Biochemist: This site mixes methionine, valine and leucine with charged and amide side chains, so a binder must cover greasy surface without stranding polar groups. The target is a TerB family tellurite resistance protein from a Bacteroidales bacterium.

Target sequence: MSLINYFDHHDKKASKEHFMHLIQVANADGVVDKSESDLLHRVGKRLGFTDPEIDMLIEKRDSKLYTPPFDLEERFHQLYDIVAMALADGIMFTSEVKIFKRLAIASNFNDEDTDRLLNLLVNGIKQNKSEDELFKTFKQKK

Starting minibinder: QKKLSSEDYEAMSDKLLEVARIFEKLGMEDEAAYFIVDGNEPYEVLRYLRENIKKLKEEGIDVSILEELAEEIAEILEAAQ

Computed backbone of the complex, before any changes:
Amino acid sequence: MSLINYFDHHDKKASKEHFMHLIQVANADGVVDKSESDLLHRVGKRLGFTDPEIDMLIEKRDSKLYTPPFDLEERFHQLYDIVAMALADGIMFTSEVKIFKRLAIASNFNDEDTDRLLNLLVNGIKQNKSEDELFKTFKQKK
Amino acid sequence: QKKLSSEDYEAMSDKLLEVARIFEKLGMEDEAAYFIVDGNEPYEVLRYLRENIKKLKEEGIDVSILEELAEEIAEILEAAQ
């Protein structure tokens, strides 16, 4: 059975692609810890994957180099989308912050911006702010 | 129960990000993550911060900046009452 067919099943191709990038980042050092695995299962199940399918994706994912989009808005959109999927239940655990920071760094956001970026995304999404509003706020860095 | 205004919430978030950076420099990444993303009730956040300040102080670490930040957060919360 093709994993590509599963990605097309829910007409959510961009979000599934973002999820695969999250797996790449989680696997970058060859170890996916329990908090990372729990996050990947929550997000993957929201996209229509089963737990065994997610286990296979984690296990079979080679450490190929993740290359982020060049455009800042696309990089921000990816991170927004992944954070929004993780918050679908209204909860993000502190144990999951490390992987989001790694994704932000892998997406060419500056290290000194990652805490502010995650705080902005988490609080903004919980407050039902639009992605456009959050992107504007992020760009107004002093 | 009183709610934080949008301005008060933003000011509190700025202080909590300063707190998180300090904990990161100390190698306390789990504690830092708490201040970045955990949506706990504001007085509970302040209590958690003060508990960690106490532990660091007992270990001989200079906590003067963290104590200042904790008092600034307390002032934001008190003004919002």

Structural biologist: The structures and effects on binding are a prediction model's presumably reasonable guesses, not measurements.

Biochemist: Each trial mutates the reference, the best binder so far. What about Tyr9 to Asn, Leu17 to Lys and Tyr34 to Lys?

Structural biologist: Predicted affinity is far lower, with no reliable docking. In the reference, Tyr9 hydrogen-bonds to the target's Asn123, Leu17 lies against its Asp115, Arg116 and Asn119, and Tyr34 against its Thr94. Any of these contacts could matter.

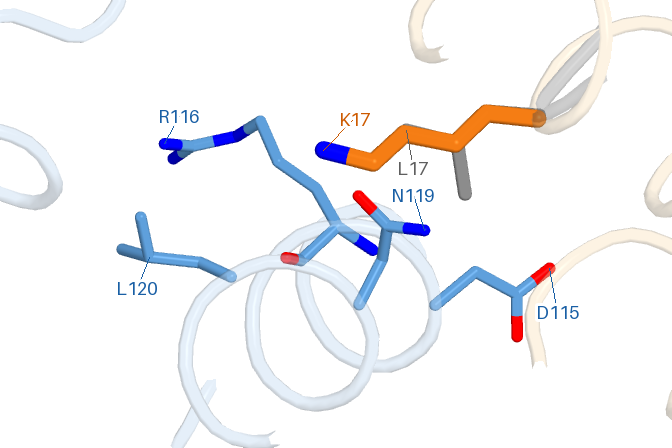
Leu17 to Lys, overlaid on the reference pose near target Asp115, Arg116 and Asn119, with the old side chain gray, the new one orange and target residues blue. Each close-up shows one of several predicted models, with close polar atoms joined by dashes; some don't hold up in repeat predictions, and the text doesn't count them.

Biochemist: And Arg21 to Gln, Ile36 to Arg and Val37 to Glu?

Structural biologist: A large predicted loss, and the placement becomes uncertain. Arg21 has no steady contact, but on the second helix Ile36 meets target Asp115 and Asn119, while Val37 covers target Met92, Val97 and Val122. Burying charges there is probably costly.

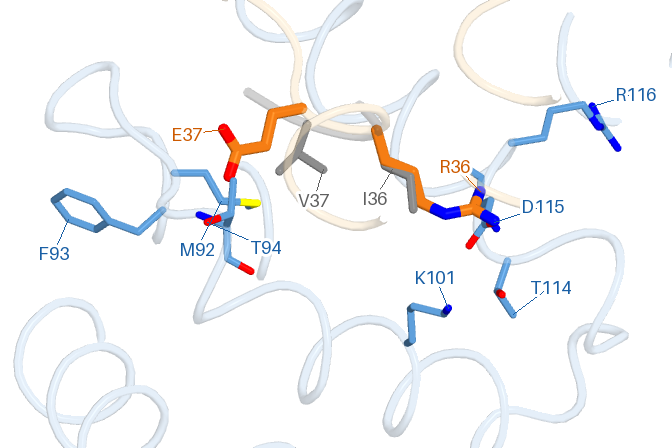
Val37 to Glu and Ile36 to Arg, overlaid on the reference pose near target Met92, Thr94 and Asp115.

Biochemist: Tyr9 to Thr, Glu29 to Trp and Gly39 to Pro?

Structural biologist: That is predicted to bind far worse, without a trustworthy complex. Glu29 and Gly39 only graze target Lys98 and Lys126, respectively. Losing Tyr9's hydrogen bond or stiffening the loop at Gly39 could each be responsible.

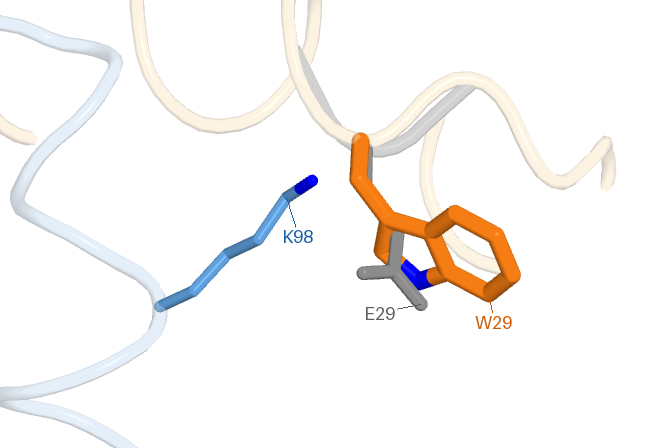
Glu29 to Trp, overlaid on the reference pose near target Lys98.

Biochemist: What does Val37 to Ile do alone?

Structural biologist: Predicted affinity is higher, and this becomes the reference. Isoleucine keeps valine's contacts and also reaches the target's Thr94 and Leu118. Its extra carbon seems to fill the hydrophobic patch more completely.

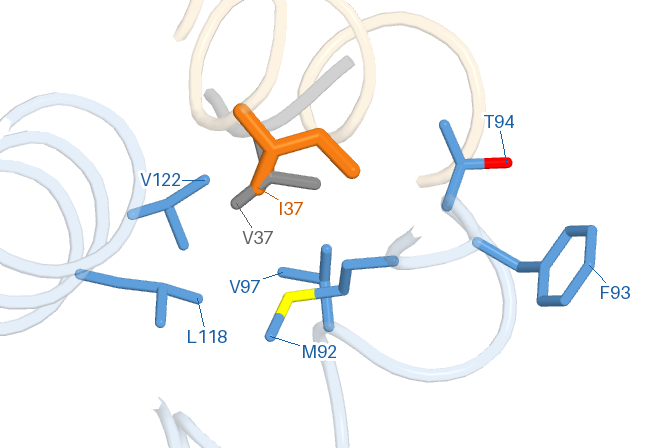
Val37 to Ile, with target Met92, Thr94, Val97, Leu118 and Val122.

Biochemist: Glu59 to Met?

Structural biologist: Predicted affinity is essentially unchanged, so the reference stays. Neither side chain, on the binder's third helix, makes steady contact with the target.

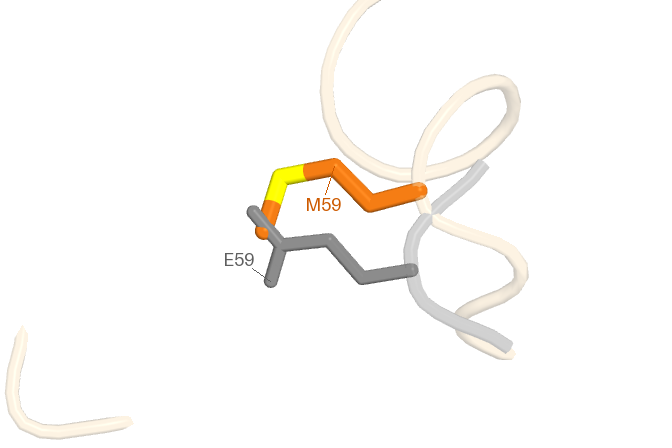
Glu59 to Met, with no target residue close enough to draw.

Biochemist: How about Ile36 to Leu?

Structural biologist: It brings a large predicted loss and no dependable pose. Ile36 rests against target Asp115, Leu118 and Asn119, and its backbone hydrogen-bonds to that asparagine. Leucine is just as large and greasy but branches farther out, so shape apparently matters.

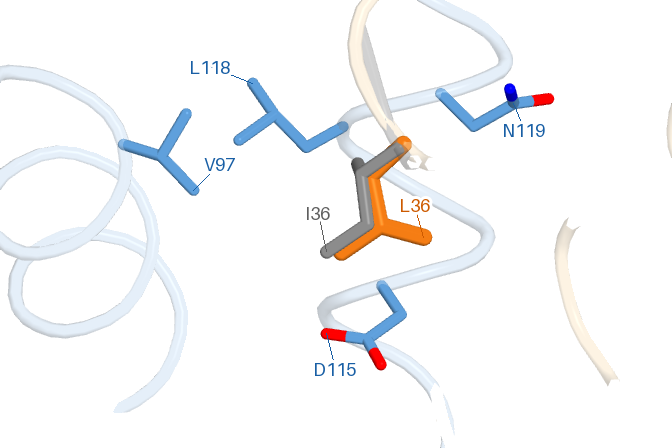
Ile36 to Leu, overlaid on the reference pose near target Asp115, Leu118 and Asn119.

Biochemist: Glu24 to Leu?

Structural biologist: Predicted affinity is much lower, and the binder has no clear placement. Glu24, on the first helix, forms a salt bridge with target Lys101 but also lies near target Asp115. Leucine removes both attraction and repulsion; the bridge presumably counts for more.

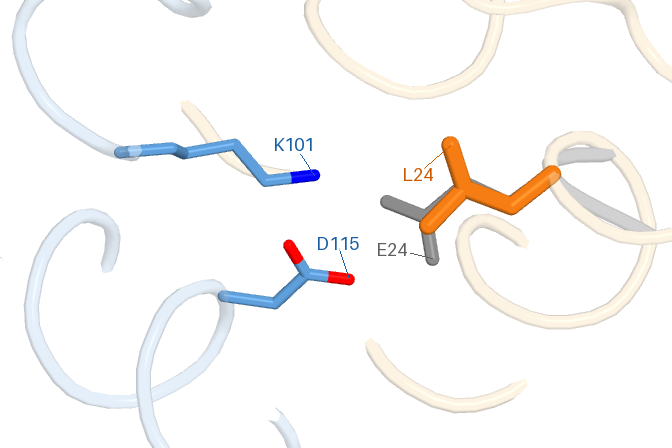
Glu24 to Leu, overlaid on the reference pose near target Lys101 and Asp115.

Biochemist: Then Leu17 to Thr, Glu24 to Asp and Gly39 to Glu?

Structural biologist: The variant is predicted to bind far worse and docks unconvincingly. Aspartate keeps the charge but may fall short of target Lys101. Threonine also offers less packing surface than leucine, and glutamate may crowd the loop beside target Asn123, so the cause is unresolved.

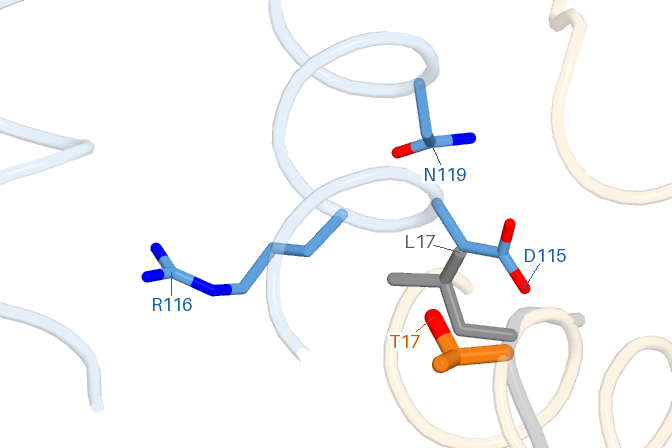
Leu17 to Thr, overlaid on the reference pose near target Asp115, Arg116 and Asn119.

Biochemist: Glu10 to Gln, Leu17 to Lys and Ala33 to Ile?

Structural biologist: A large predicted loss, with the pose in doubt. Glu10 makes no steady contact. Ala33 sits against target Thr94 and Val97, where isoleucine may not fit, and Lys17 would bring positive charge beside target Arg116.

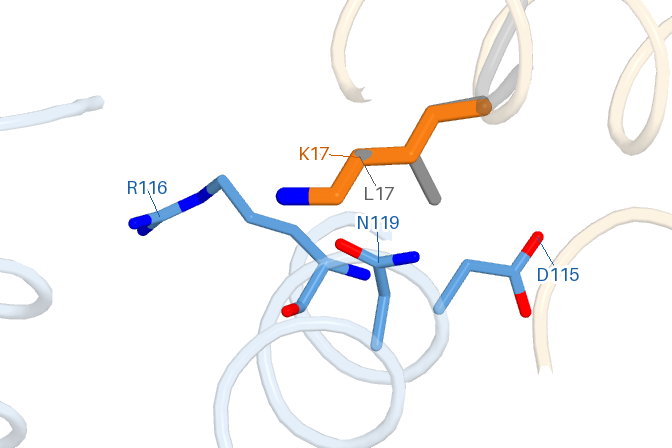
Leu17 to Lys, overlaid on the reference pose near target Asp115, Arg116 and Asn119.

Biochemist: Met28 to His, Asp38 to Asn and Ile65 to Lys?

Structural biologist: A large predicted gain, and all three enter the reference. Positions 28 and 65 have no steady target contact before or after. Asp38 brushes target Lys126, whereas Asn38 brushes target Asn123. Nearby, the binder's Gly39 backbone now hydrogen-bonds to Asn123, and its Asn40 to that residue's backbone. The loop may settle better, but no single mutation can take the credit.

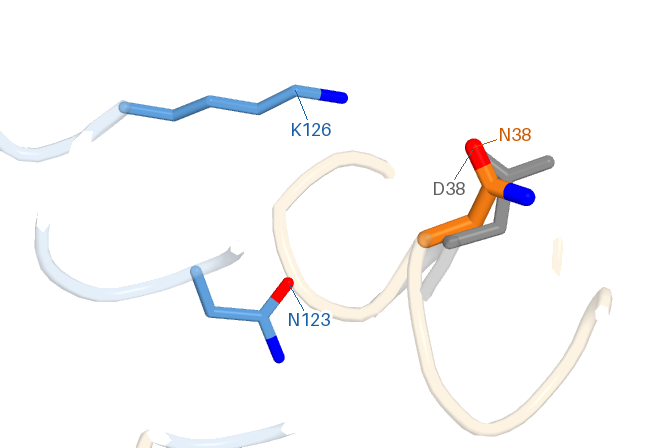
Asp38 to Asn, with target Asn123 and Lys126.

Biochemist: Ser13 to Arg, Leu17 to Tyr and Ile36 to Trp?

Structural biologist: Predicted affinity is far lower, and no credible complex emerges. Ser13 hydrogen-bonds to target Asn119, which Leu17 and Ile36 also touch. Larger side chains all around that asparagine probably overcrowd it.

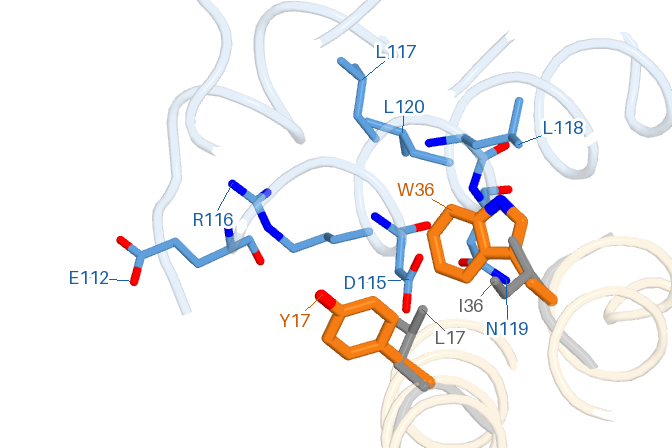
Ile36 to Trp and Leu17 to Tyr, overlaid on the reference pose near target Asp115, Arg116, Leu118 and Asn119.

Biochemist: What happens with Ser6 to Asp?

Structural biologist: There is no clear predicted gain or loss, so Ser6 stays. Serine skims target Lys129; aspartate forms a salt bridge with it but also approaches target Glu133. The two effects may cancel.

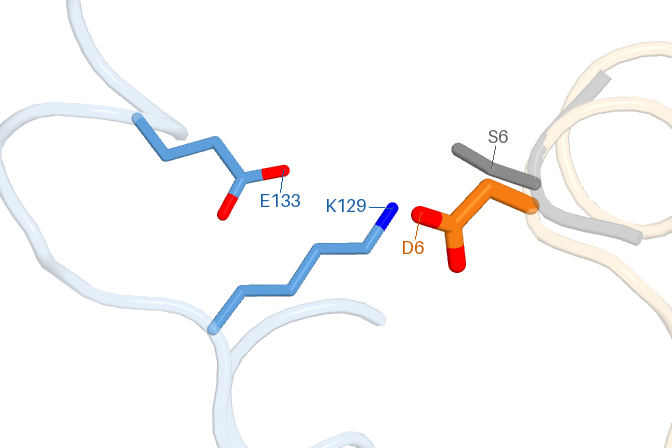
Ser6 to Asp, with target Lys129 and Glu133.

Biochemist: Tyr34 to Ser?

Structural biologist: It is predicted to bind about as well, and the reference is unchanged. Serine keeps little of the ring's contact with target Thr94, and Gly39's hydrogen bond to target Asn123 disappears. Neither seems essential here.

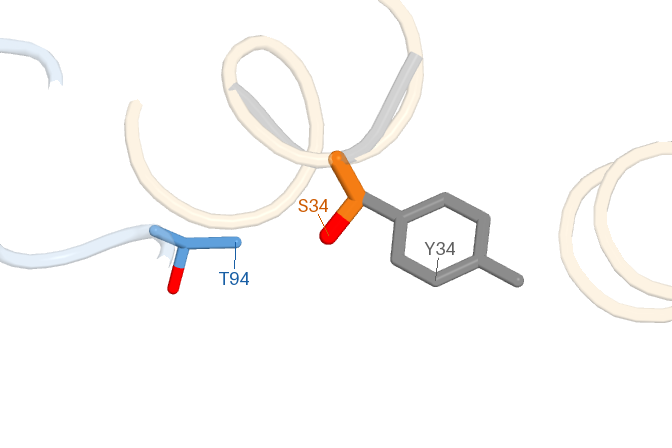
Tyr34 to Ser, with target Thr94.

Biochemist: Glu29 to Asp, Phe35 to His and Ile37 to Leu?

Structural biologist: Predicted affinity is lower, which the contacts don't explain. Position 29 still has no steady partner, position 35 still grazes target Asn119, and Leu37 touches the same target residues as Ile37.

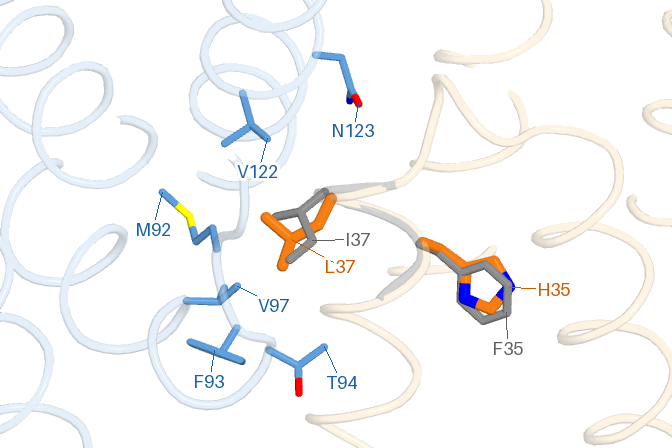
Ile37 to Leu and Phe35 to His, with target Met92, Thr94, Val97 and Val122.

Biochemist: Asp14 to Gly, Glu29 to Arg and Asn38 to Gln?

Structural biologist: That gives a large predicted loss and an unreliable pose. Of the original residues, only Asn38 touches the target, lightly, at Asn123, so contacts say little. Glycine might weaken the first helix, or glutamine disturb the loop.

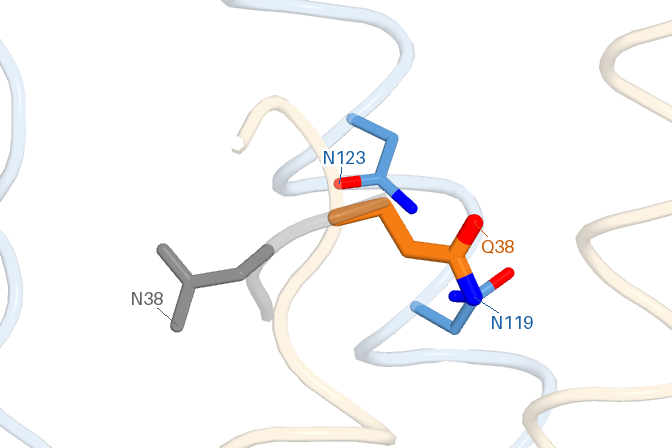
Asn38 to Gln, overlaid on the reference pose near target Asn119 and Asn123.

Biochemist: Ile36 to Pro?

Structural biologist: The design is predicted to bind much worse, with no settled position. Proline cannot reproduce isoleucine's packing, and it may distort the helical backbone that hydrogen-bonds to target Asn119.

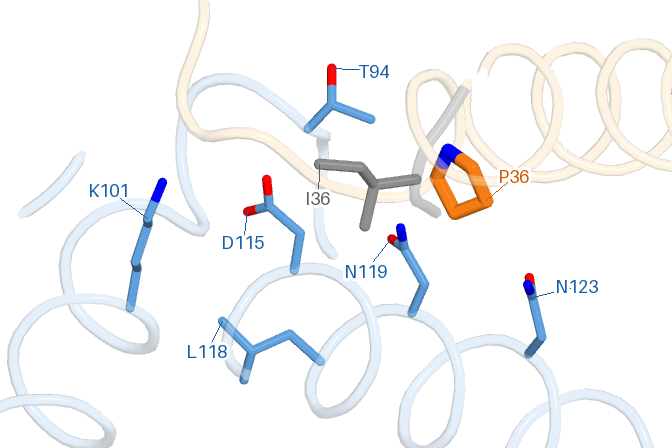
Ile36 to Pro, with target Asp115, Leu118 and Asn119.

Biochemist: And Ile37 to Gln?

Structural biologist: Predicted affinity is far lower. Glutamine hydrogen-bonds to the backbone of target Met92 but loses packing against target Thr94 and Val97. Binder Glu29 gains a salt bridge to target Lys98, and binder Asp30 a hydrogen bond to Thr94, while the binder's Tyr9, Ala33 and Gly39 lose contacts. New polar bonds apparently cannot replace the hydrophobic fit.

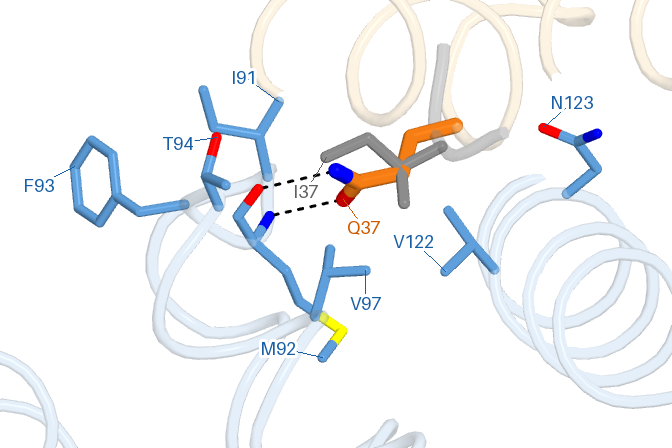
Ile37 to Gln, with target Met92, Thr94, Val97 and Val122.

Biochemist: Glu10 to Asp, Ser13 to Ile and Tyr34 to Leu?

Structural biologist: A predicted loss. Position 10 still lacks steady contact and Leu34 still meets target Thr94, but Ile13 cannot make serine's hydrogen bond to target Asn119. Binder Tyr9 also leaves target Gln127, although binder Asp14 gains a salt bridge to target Arg116. The missing hydroxyl is a plausible cause, though not an isolated one.

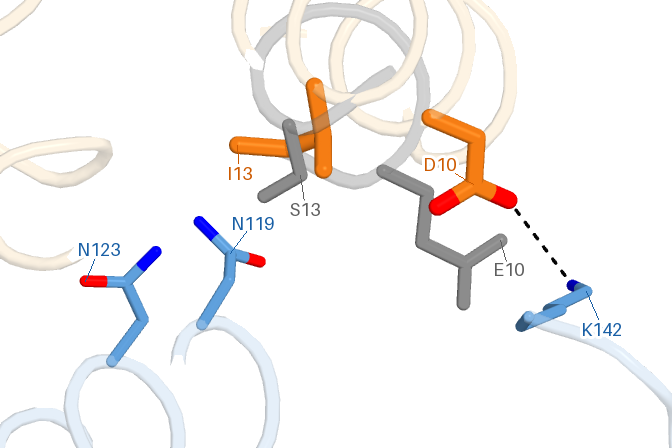
Ser13 to Ile and Glu10 to Asp, with target Asn119, Asn123 and Lys142.

Biochemist: Which design comes out best?

Structural biologist: The one carrying Val37 to Ile, Met28 to His, Asp38 to Asn and Ile65 to Lys. It is predicted to bind far better than the start, with a confidently modelled interface.

Its sequence: QKKLSSEDYEAMSDKLLEVARIFEKLGHEDEAAYFIINGNEPYEVLRYLRENIKKLKEEGIDVSKLEELAEEIAEILEAAQ

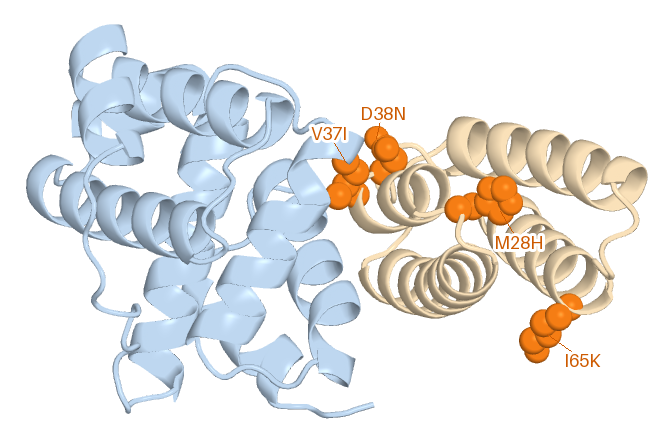
The final complex, with the target pale blue, the binder pale orange and side chains that differ from the start as orange spheres.

Biochemist: So what does this target want from a binder?

Structural biologist: The predictions favor isoleucine at binder position 37, over the target's Met92, Val97 and Val122, isoleucine at 36 against its Leu118 and Asn119, and glutamate at 24 for its Lys101. On evidence from combined mutations only, they also favor keeping the binder's Tyr9, Leu17, small Ala33 and hydrogen-bonding Ser13, with an Asn38, Gly39 and Asn40 loop beside target Asn123. Binder positions 6, 34 and 59 look more tolerant. The predictions argue against a polar side chain at 37, reshaping 36, removing the charge at 24 and crowding target Asn119.